User: The target is a Pseudomonas syringae group protein containing a TetR family regulator C-terminal domain: MPAVLEHRDKKIAGRLQGADQVASLQGFQSFLKQVMSFSIEDAAVSQALMIINTESLSVTHPAHRWFSERFAIVHGHLQAHLKLLVEAGEIRADIDARQISLEIAAMMDGMQIQWLRSPGDVQIEEGFARFLERLARDLAAR

The starting nanobody is: QVQLQESGGGLVQAGGSLRLSCAASGNISSKKAMGWYRQAPGKEREFVAAISSKGTTAYADSVKGRFTISRDNAKNTVYLQMNSLKPEDTAVYYCASLLVPYWGQGTQVTVSS

Computed backbone of the complex, before any changes:
């Protein structure tokens, strides 16, 4: 399963490489929306990832280290983006970049689980966009 | 097919300096947001420094004031200047694009006391 997830991550990465990127709050939102959209293209793969992510919390699970390192990279990238936005004056300086990174990652995973349980009821892309709009207003406020 | 290639690591005494380079190729442009990460033995990979498409920089607290990230867009290359090195900076250093979860193979930095 880690090989399937690694392949999916690299495929998503390849699709984002041509995206025009600027250090702006709107650009960061667009980036996160694209990652969510690509992540949910295959519900069976998304479900398998959520199951193995949870099972690998056990330190003896063969994928434990792989998922731990993957989240360290994800949190590191999110934190880097947030710090760059602060330095560019796009968001307020009194933010906790690590905490916000954890919240974003948690919301992405949690919304996928909710969607997988009720795919006809959960409008995951619209809901995630609204979450990002609220987050952006909070980060940009004052 | 290698799209990010780190170089410049080595053995250095505490207080010394090293300059790491990251040559980007293929679909990866150093003109976009790029970063450096490191992983010491038995530890998680951690953020070190980042540079945005507009040239804004950010640093981990543990390296701020000692490390400087920069780039040369003509060479499609990102640099990490590491000054006042400490033994706790010993790690494999990885270059990455912040827009995609892809990184290079890493370069070893070892700081002896």
């Amino acid at each position: 399963m880690p090989a399937v997830l690694e392949h999916r991550d690299k495929k998503i990465a390849g699709r984002l490489q041509g995206a025009d990127q600027v250090a702006s709050l709107q650009g960061f939102q667009s980036f996160l929306k694209q990652v969510m959209s690509f992540s949910i293209e295959d519900a069976a793969v998304s479900q398998a990832l959520m199951i193995i992510n949870t099972e690998s919390l056990s330190v003896t699970h063969p994928a434990h280290r792989w998922f731990s390192e993957r989240f360290a990279i994800v949190h590191g990238h999110l934190q880097a983006h947030l710090k760059l936005l602060v330095e560019a004056g796009e968001i307020r300086a009194d933010i906790d970049a690590r905490q916000i990174s954890l919240e974003i990652a948690a919301m992405m995973d949690g919304m996928q689980i909710q969607w997988l349980r009720s795919p006809g009821d959960v409008q995951i892309e619209e809901g995630f966009a609204r979450f990002l709009e609220r987050l952006a207003r909070d980060l940009a406020a004052r | 097919q290698v799209q990010l290639q780190e170089s410049g690591g080595g053995l250095v005494q505490a207080g010394g300096s090293l300059r790491l380079s990251c040559a980007a190729s293929g679909n990866i442009s150093s003109k976009k947001a790029m970063g450096w990460y490191r992983q010491a033995p038995g530890k998680e990979r951690e953020f070190v420094a980042a540079i945005s498409s507009k040239g804004t920089t950010a640093y981990a607290d543990s390296v701020k004031g000692r490390f400087t990230i920069s780039r040369d867009n003509a060479k499609n290359t990102v640099y990490l200047q590491m000054n006042s090195l400490k033994p706790e900076d010993t790690a494999v250093y990885y270059c990455a694009s912040l827009l995609v979860p892809y990184w290079g193979q890493g370069t070893q930095v070892t700081v002896s006391s």

Where do they meet?

Advisor: The site spans the target's helical stretch from W66 to A88, helical residues L5 to L16, the Q17 to A23 loop, and F31. Numbering is sequential along each chain, with no antibody scheme. All structures and outcomes here are computed, not measured.

User: Each step builds on the incumbent, the best design so far. Would V100L with P101L improve the starting nanobody?

Advisor: No, the predicted change is lateral, so the start stays. Binder position 100 still rests on target A13, while 101 trades target D9 for glancing contact with I73, V74 and H77.

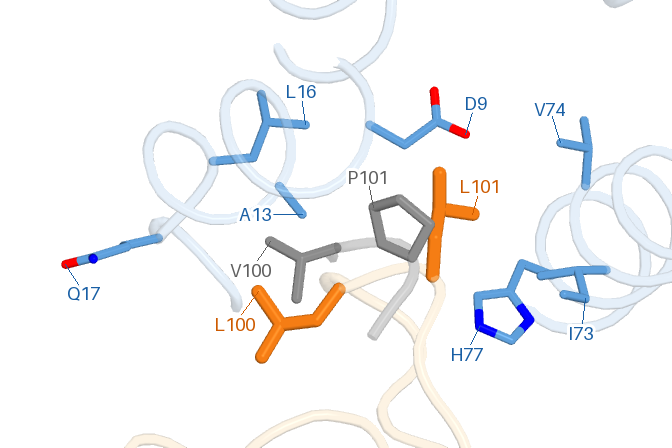
V100L and P101L near target D9, A13 and H77, with old side chains gray, new ones orange and target residues blue. Dashes in these pictures mark polar contacts in a single prediction; only those that persist from model to model count as bonds in the text.

User: Weaker or stronger: A50Y, T57S, V100L and P101V?

Advisor: Far weaker, as modelled. In CDR2, Y50 leaves target L84 for A80 and a hydrogen bond to Q21, but the pose shifts and CDR3 positions 100 and 101 nearly disengage. Tyrosine may be too bulky here.

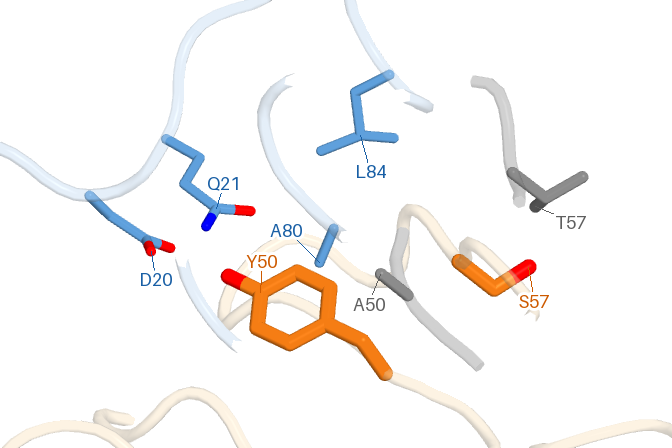
A50Y and T57S with target Q21, A80 and L84.

User: Does combining T56D, T57H, L98A and L99M gain or lose predicted affinity?

Advisor: It loses a great deal of predicted affinity. Binder M99 reaches target F31, but A98 gives up leucine's packing against target H77, A80 and H81. Binder D56 also leaves target E87 and A88, possibly through charge repulsion.

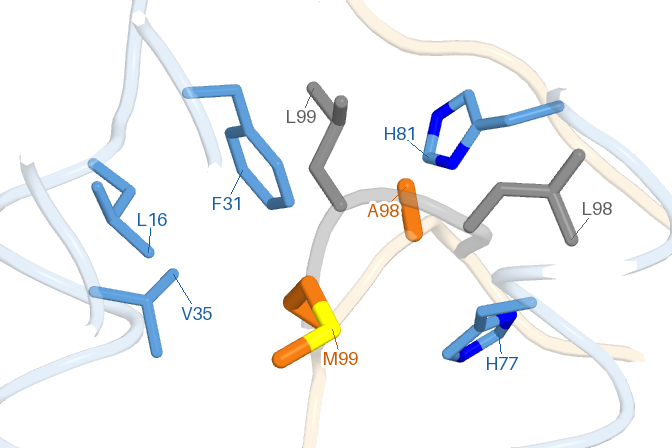
L98A and L99M near target F31, H77 and H81, with the old binder laid onto the new pose.

User: Would L98K with L99W tighten or loosen the grip?

Advisor: Loosen it, in the prediction. Binder K98 hydrogen-bonds to target H81 and W99 lies against target L16, F31, H77 and L78, yet contacts with target Q17 and A13 disappear. Partly burying lysine's charge may outweigh the added packing.

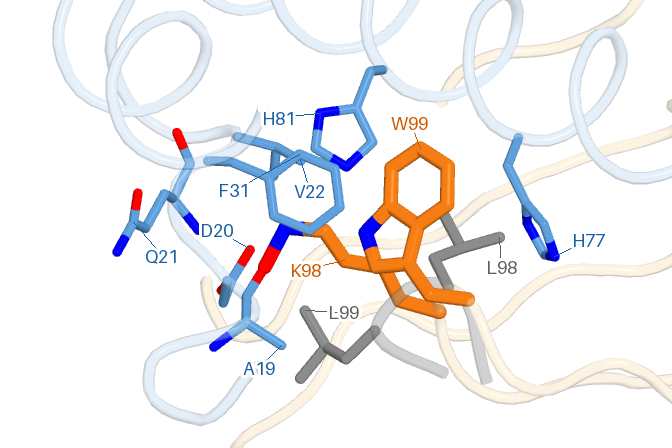
L98K and L99W near target F31, H77 and H81, with the old binder laid onto the new pose.

User: Hypothetically, would K31R, L99F, V100S and P101L make binding worse or better?

Advisor: Better, as predicted, and this becomes the incumbent. Binder F99 trades target Q21 for F31, H77, L78 and H81, surroundings that plausibly suit an aromatic ring. The backbones of F99 and S100 hydrogen-bond to target H77, and that of binder R31 to target Q21. Binder L101 covers target D9, K10 and A13. No single swap can claim the gain.

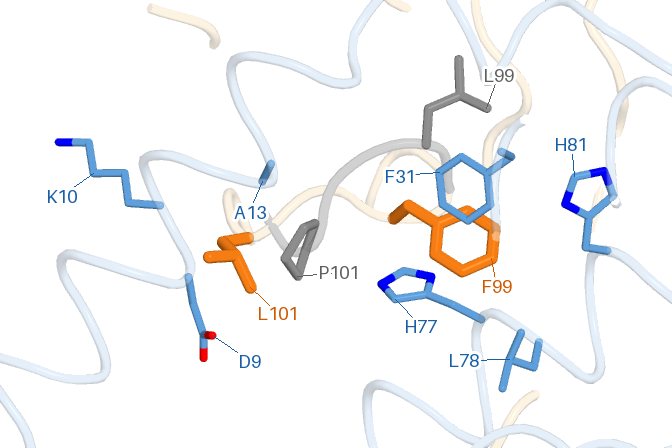
L99F and P101L with target D9, A13, F31 and H81.

User: Would K32I, S52Y, S53Y and F99L improve on that?

Advisor: No, a large predicted setback. Binder Y52 adds target D20 and H77, but the pose moves and L99 merely grazes target D9, abandoning the ring's contacts.

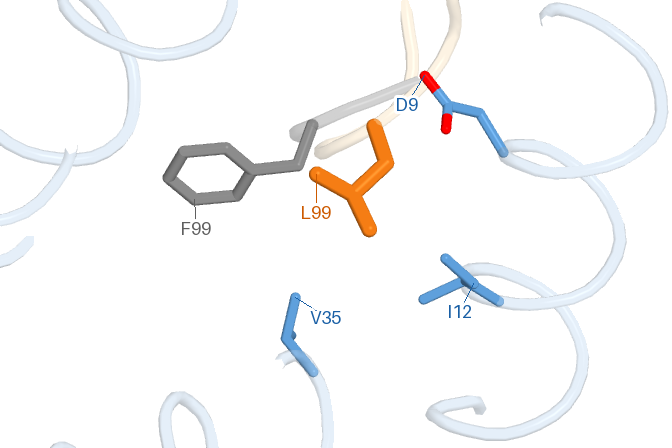
F99L near target D9, I12 and V35, with the old binder laid onto the new pose.

User: Weaker or stronger: A58E with L98T?

Advisor: Far weaker by prediction, with no reliable pose to inspect. In the incumbent, A58 sits against target K83 and L84, and L98 against target A80 and H81. Polar replacements may suit those spots poorly.

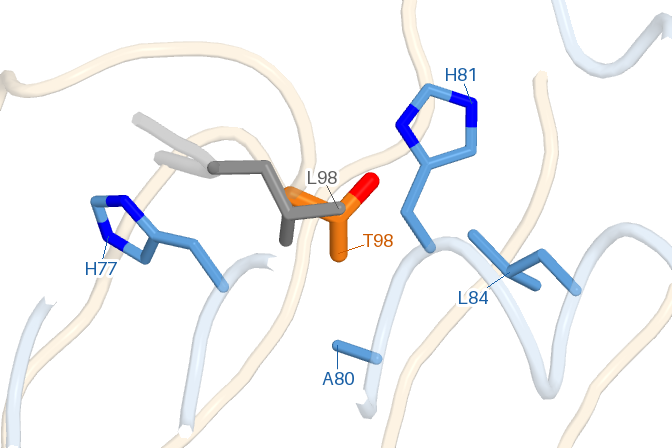
L98T with target H77, A80, H81 and L84.

User: Does T56I with S100D gain or lose predicted affinity?

Advisor: It gains predicted affinity, and both swaps carry forward. Binder I56 extends from target E87 to A88, perhaps benefiting from more nonpolar surface. Binder D100 keeps the backbone bond to target H77, while F99 moves from target H77 and L78 toward A13 and L16.

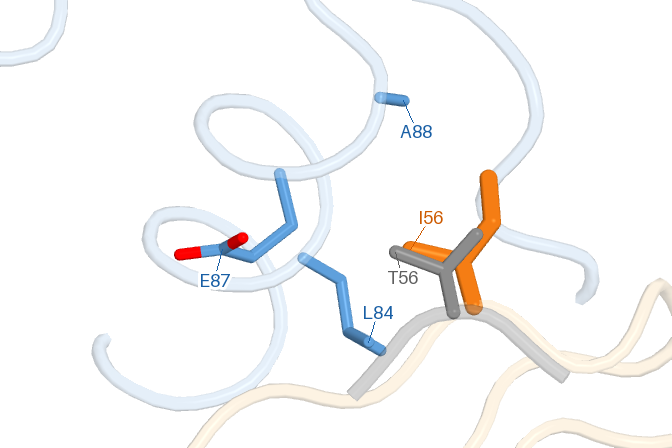
T56I with target L84, E87 and A88.

User: Would I56D with D100K tighten or loosen the grip?

Advisor: Loosen it, as modelled. Binder D56 loses target A88 and stays beside the similarly charged E87. Binder K100 bonds to the backbone of target L16, giving up the link to H77.

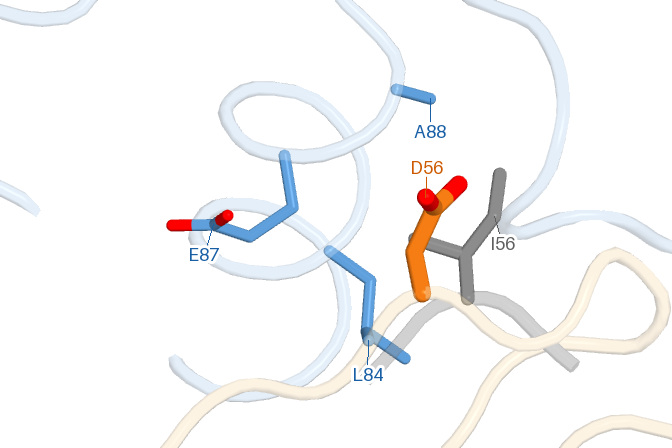
I56D with target L84, E87 and A88.

User: Would F99L with D100V make binding worse or better?

Advisor: Worse, the prediction says. Binder L99 still touches target L16 and F31, and V100 retains the backbone bond to target H77. Framework contacts slip, however, including the salt bridge from binder D61 to target K83, which may contribute.

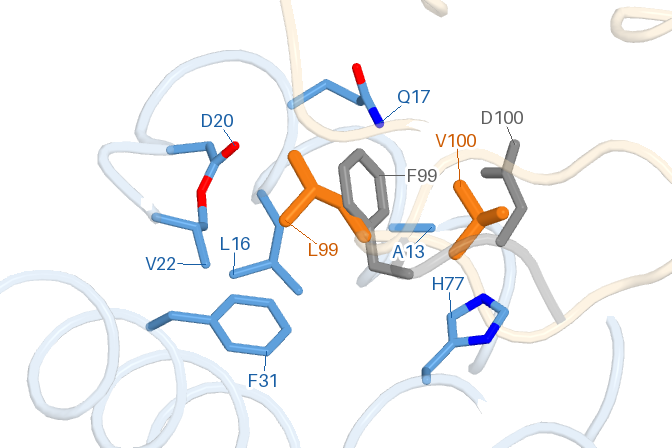
F99L and D100V with target A13, L16, F31 and H77.

User: Would K32N with T57S improve on the incumbent?

Advisor: Yes, a predicted improvement, and both are kept. The incumbent's K32 has no stable partner, whereas N32 in CDR1 hydrogen-bonds to the backbone of target G18 and A19. Binder position 57 only brushes target L84 and E87 either way, so the short amide is the likelier cause, though it is not isolated.

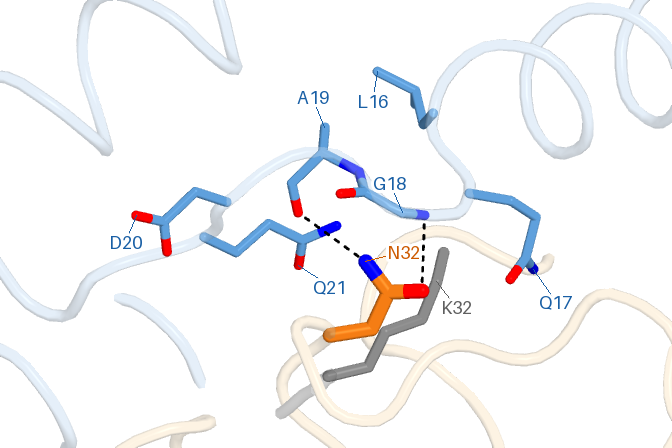
K32N with target Q17, G18 and A19.

User: Weaker or stronger: A33V, L98I, D100T and Y102N?

Advisor: Far weaker, as computed. Binder Y102 lies against target E6, D9, K10 and W66 and hydrogen-bonds to D9, and asparagine keeps none of this. Binder I98 also slides from target A80 and H81 to H77, taking a backbone bond there as T100 loses its own.

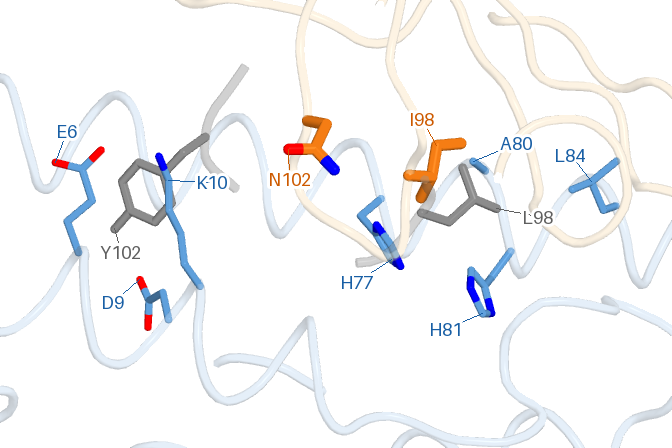
L98I and Y102N with target E6, D9, H77 and H81.

User: Does S57V with S97G gain or lose predicted affinity?

Advisor: It loses predicted affinity. Both positions stay marginal to the interface, but neighboring L98 loses its packing with target A80 and its bond to H81. Glycine may make CDR3 too flexible.

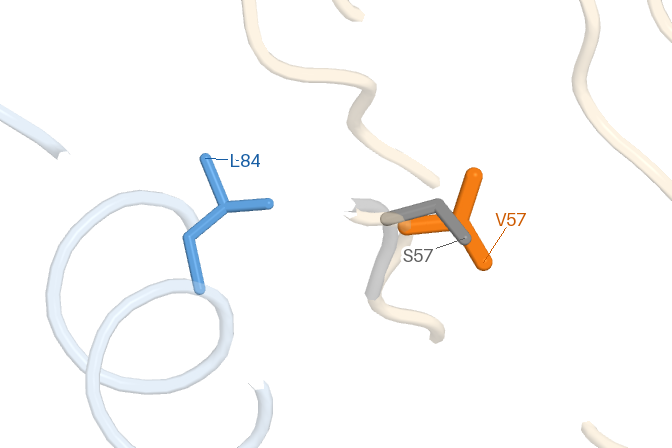
S57V with target L84.

User: Would I51F with S97N tighten or loosen the grip?

Advisor: Likely neither, by the prediction, so the incumbent stays. Binder F51 only skims target L84, and N97 target Q17 and H77, leaving both about as peripheral as before.

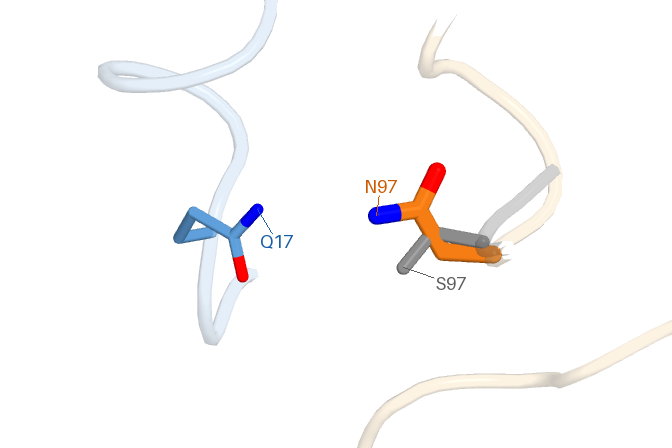
S97N with target Q17.

User: Hypothetically, would L98I with F99R make binding worse or better?

Advisor: Worse, as modelled. Binder I98 preserves leucine's contacts, but R99 keeps only target F31, losing A13, L16, Q17 and Q21. A charged side chain probably fits this partly nonpolar patch poorly.

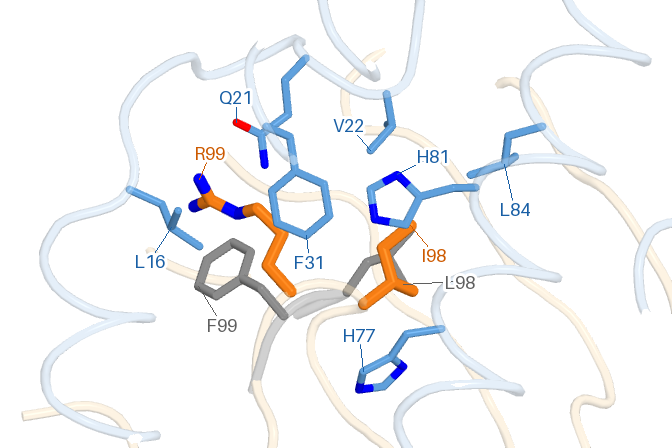
L98I and F99R with target L16, Q21, F31 and H81.

User: Would A50D, S53T, F99L and D100E improve on the incumbent?

Advisor: No, a large predicted setback, and no trustworthy pose emerges. Placing a charge where binder A50 meets target L84 could hurt, as could removing the F99 ring, but there are no new contacts to judge by.

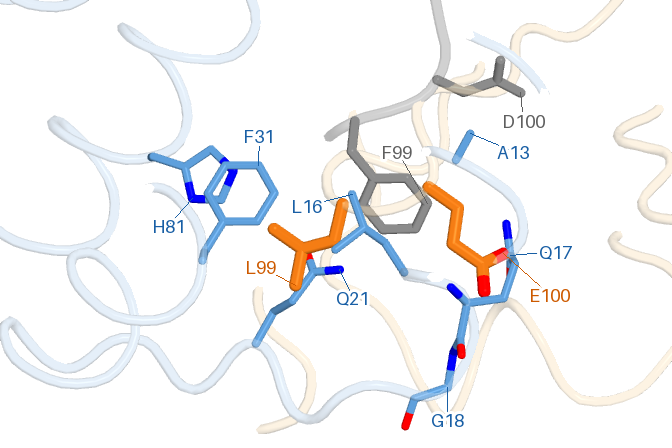
F99L and D100E near target A13, L16 and F31, with the variant laid onto the earlier design's pose.

User: Weaker or stronger: D100Y with L101K?

Advisor: Weaker, in the prediction. Binder position 100 loses its backbone bond to target H77, and 101 its packing against target D9, R70, I73 and V74. Both new residues just graze target A13, suggesting that leucine suits that helical surface better than lysine.

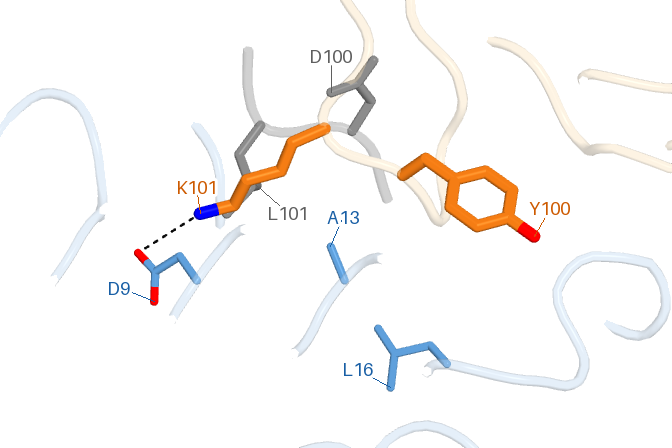
D100Y and L101K near target D9, A13 and L16, with the old binder laid onto the new pose.

User: Which design is best overall?

Advisor: The one carrying K31R, K32N, T56I, T57S, L99F, V100D and P101L. It is predicted to bind far better than the start, with a confidently modelled interface: QVQLQESGGGLVQAGGSLRLSCAASGNISSRNAMGWYRQAPGKEREFVAAISSKGISAYADSVKGRFTISRDNAKNTVYLQMNSLKPEDTAVYYCASLFDLYWGQGTQVTVSS

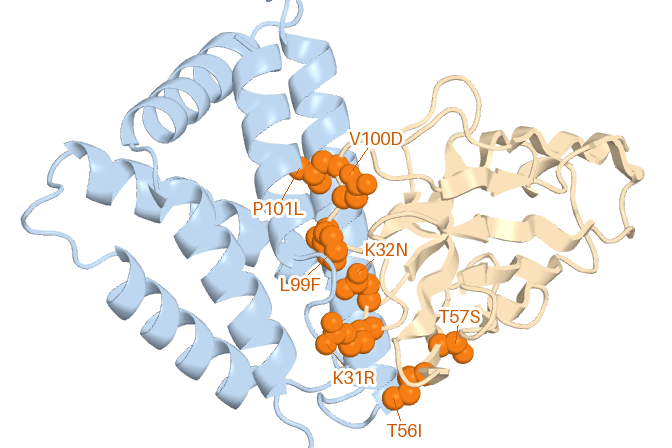
The whole final complex, target pale blue and binder pale orange, with side chains that differ from the start as orange spheres.

User: What does this target want from a binder?

Advisor: The predictions favor a largely hydrophobic CDR3. That means leucine at 98 against target A80 and H81, phenylalanine at 99 against target A13, L16 and F31, leucine at 101 against target I73 and V74, and tyrosine at 102 against target D9 and W66. Binder position 100 bonds to target H77 through its backbone, and the improved designs put small, polar serine or aspartate there.

Around that core, they favor a short amide at binder 32 for the target's G18 and A19 backbone, isoleucine at 56 beside target E87 and A88, and alanines at 50 and 58 against target L84. Framework Y37, F47 and W103 line the target helix from I73 to K83.

They disfavor acids at binder 50, 56 and 58, bulk at 50, positive charges from 98 to 101, glycine at 97, and losing the rings at 99 or 102. Because every step combines swaps, each of these preferences remains an inference.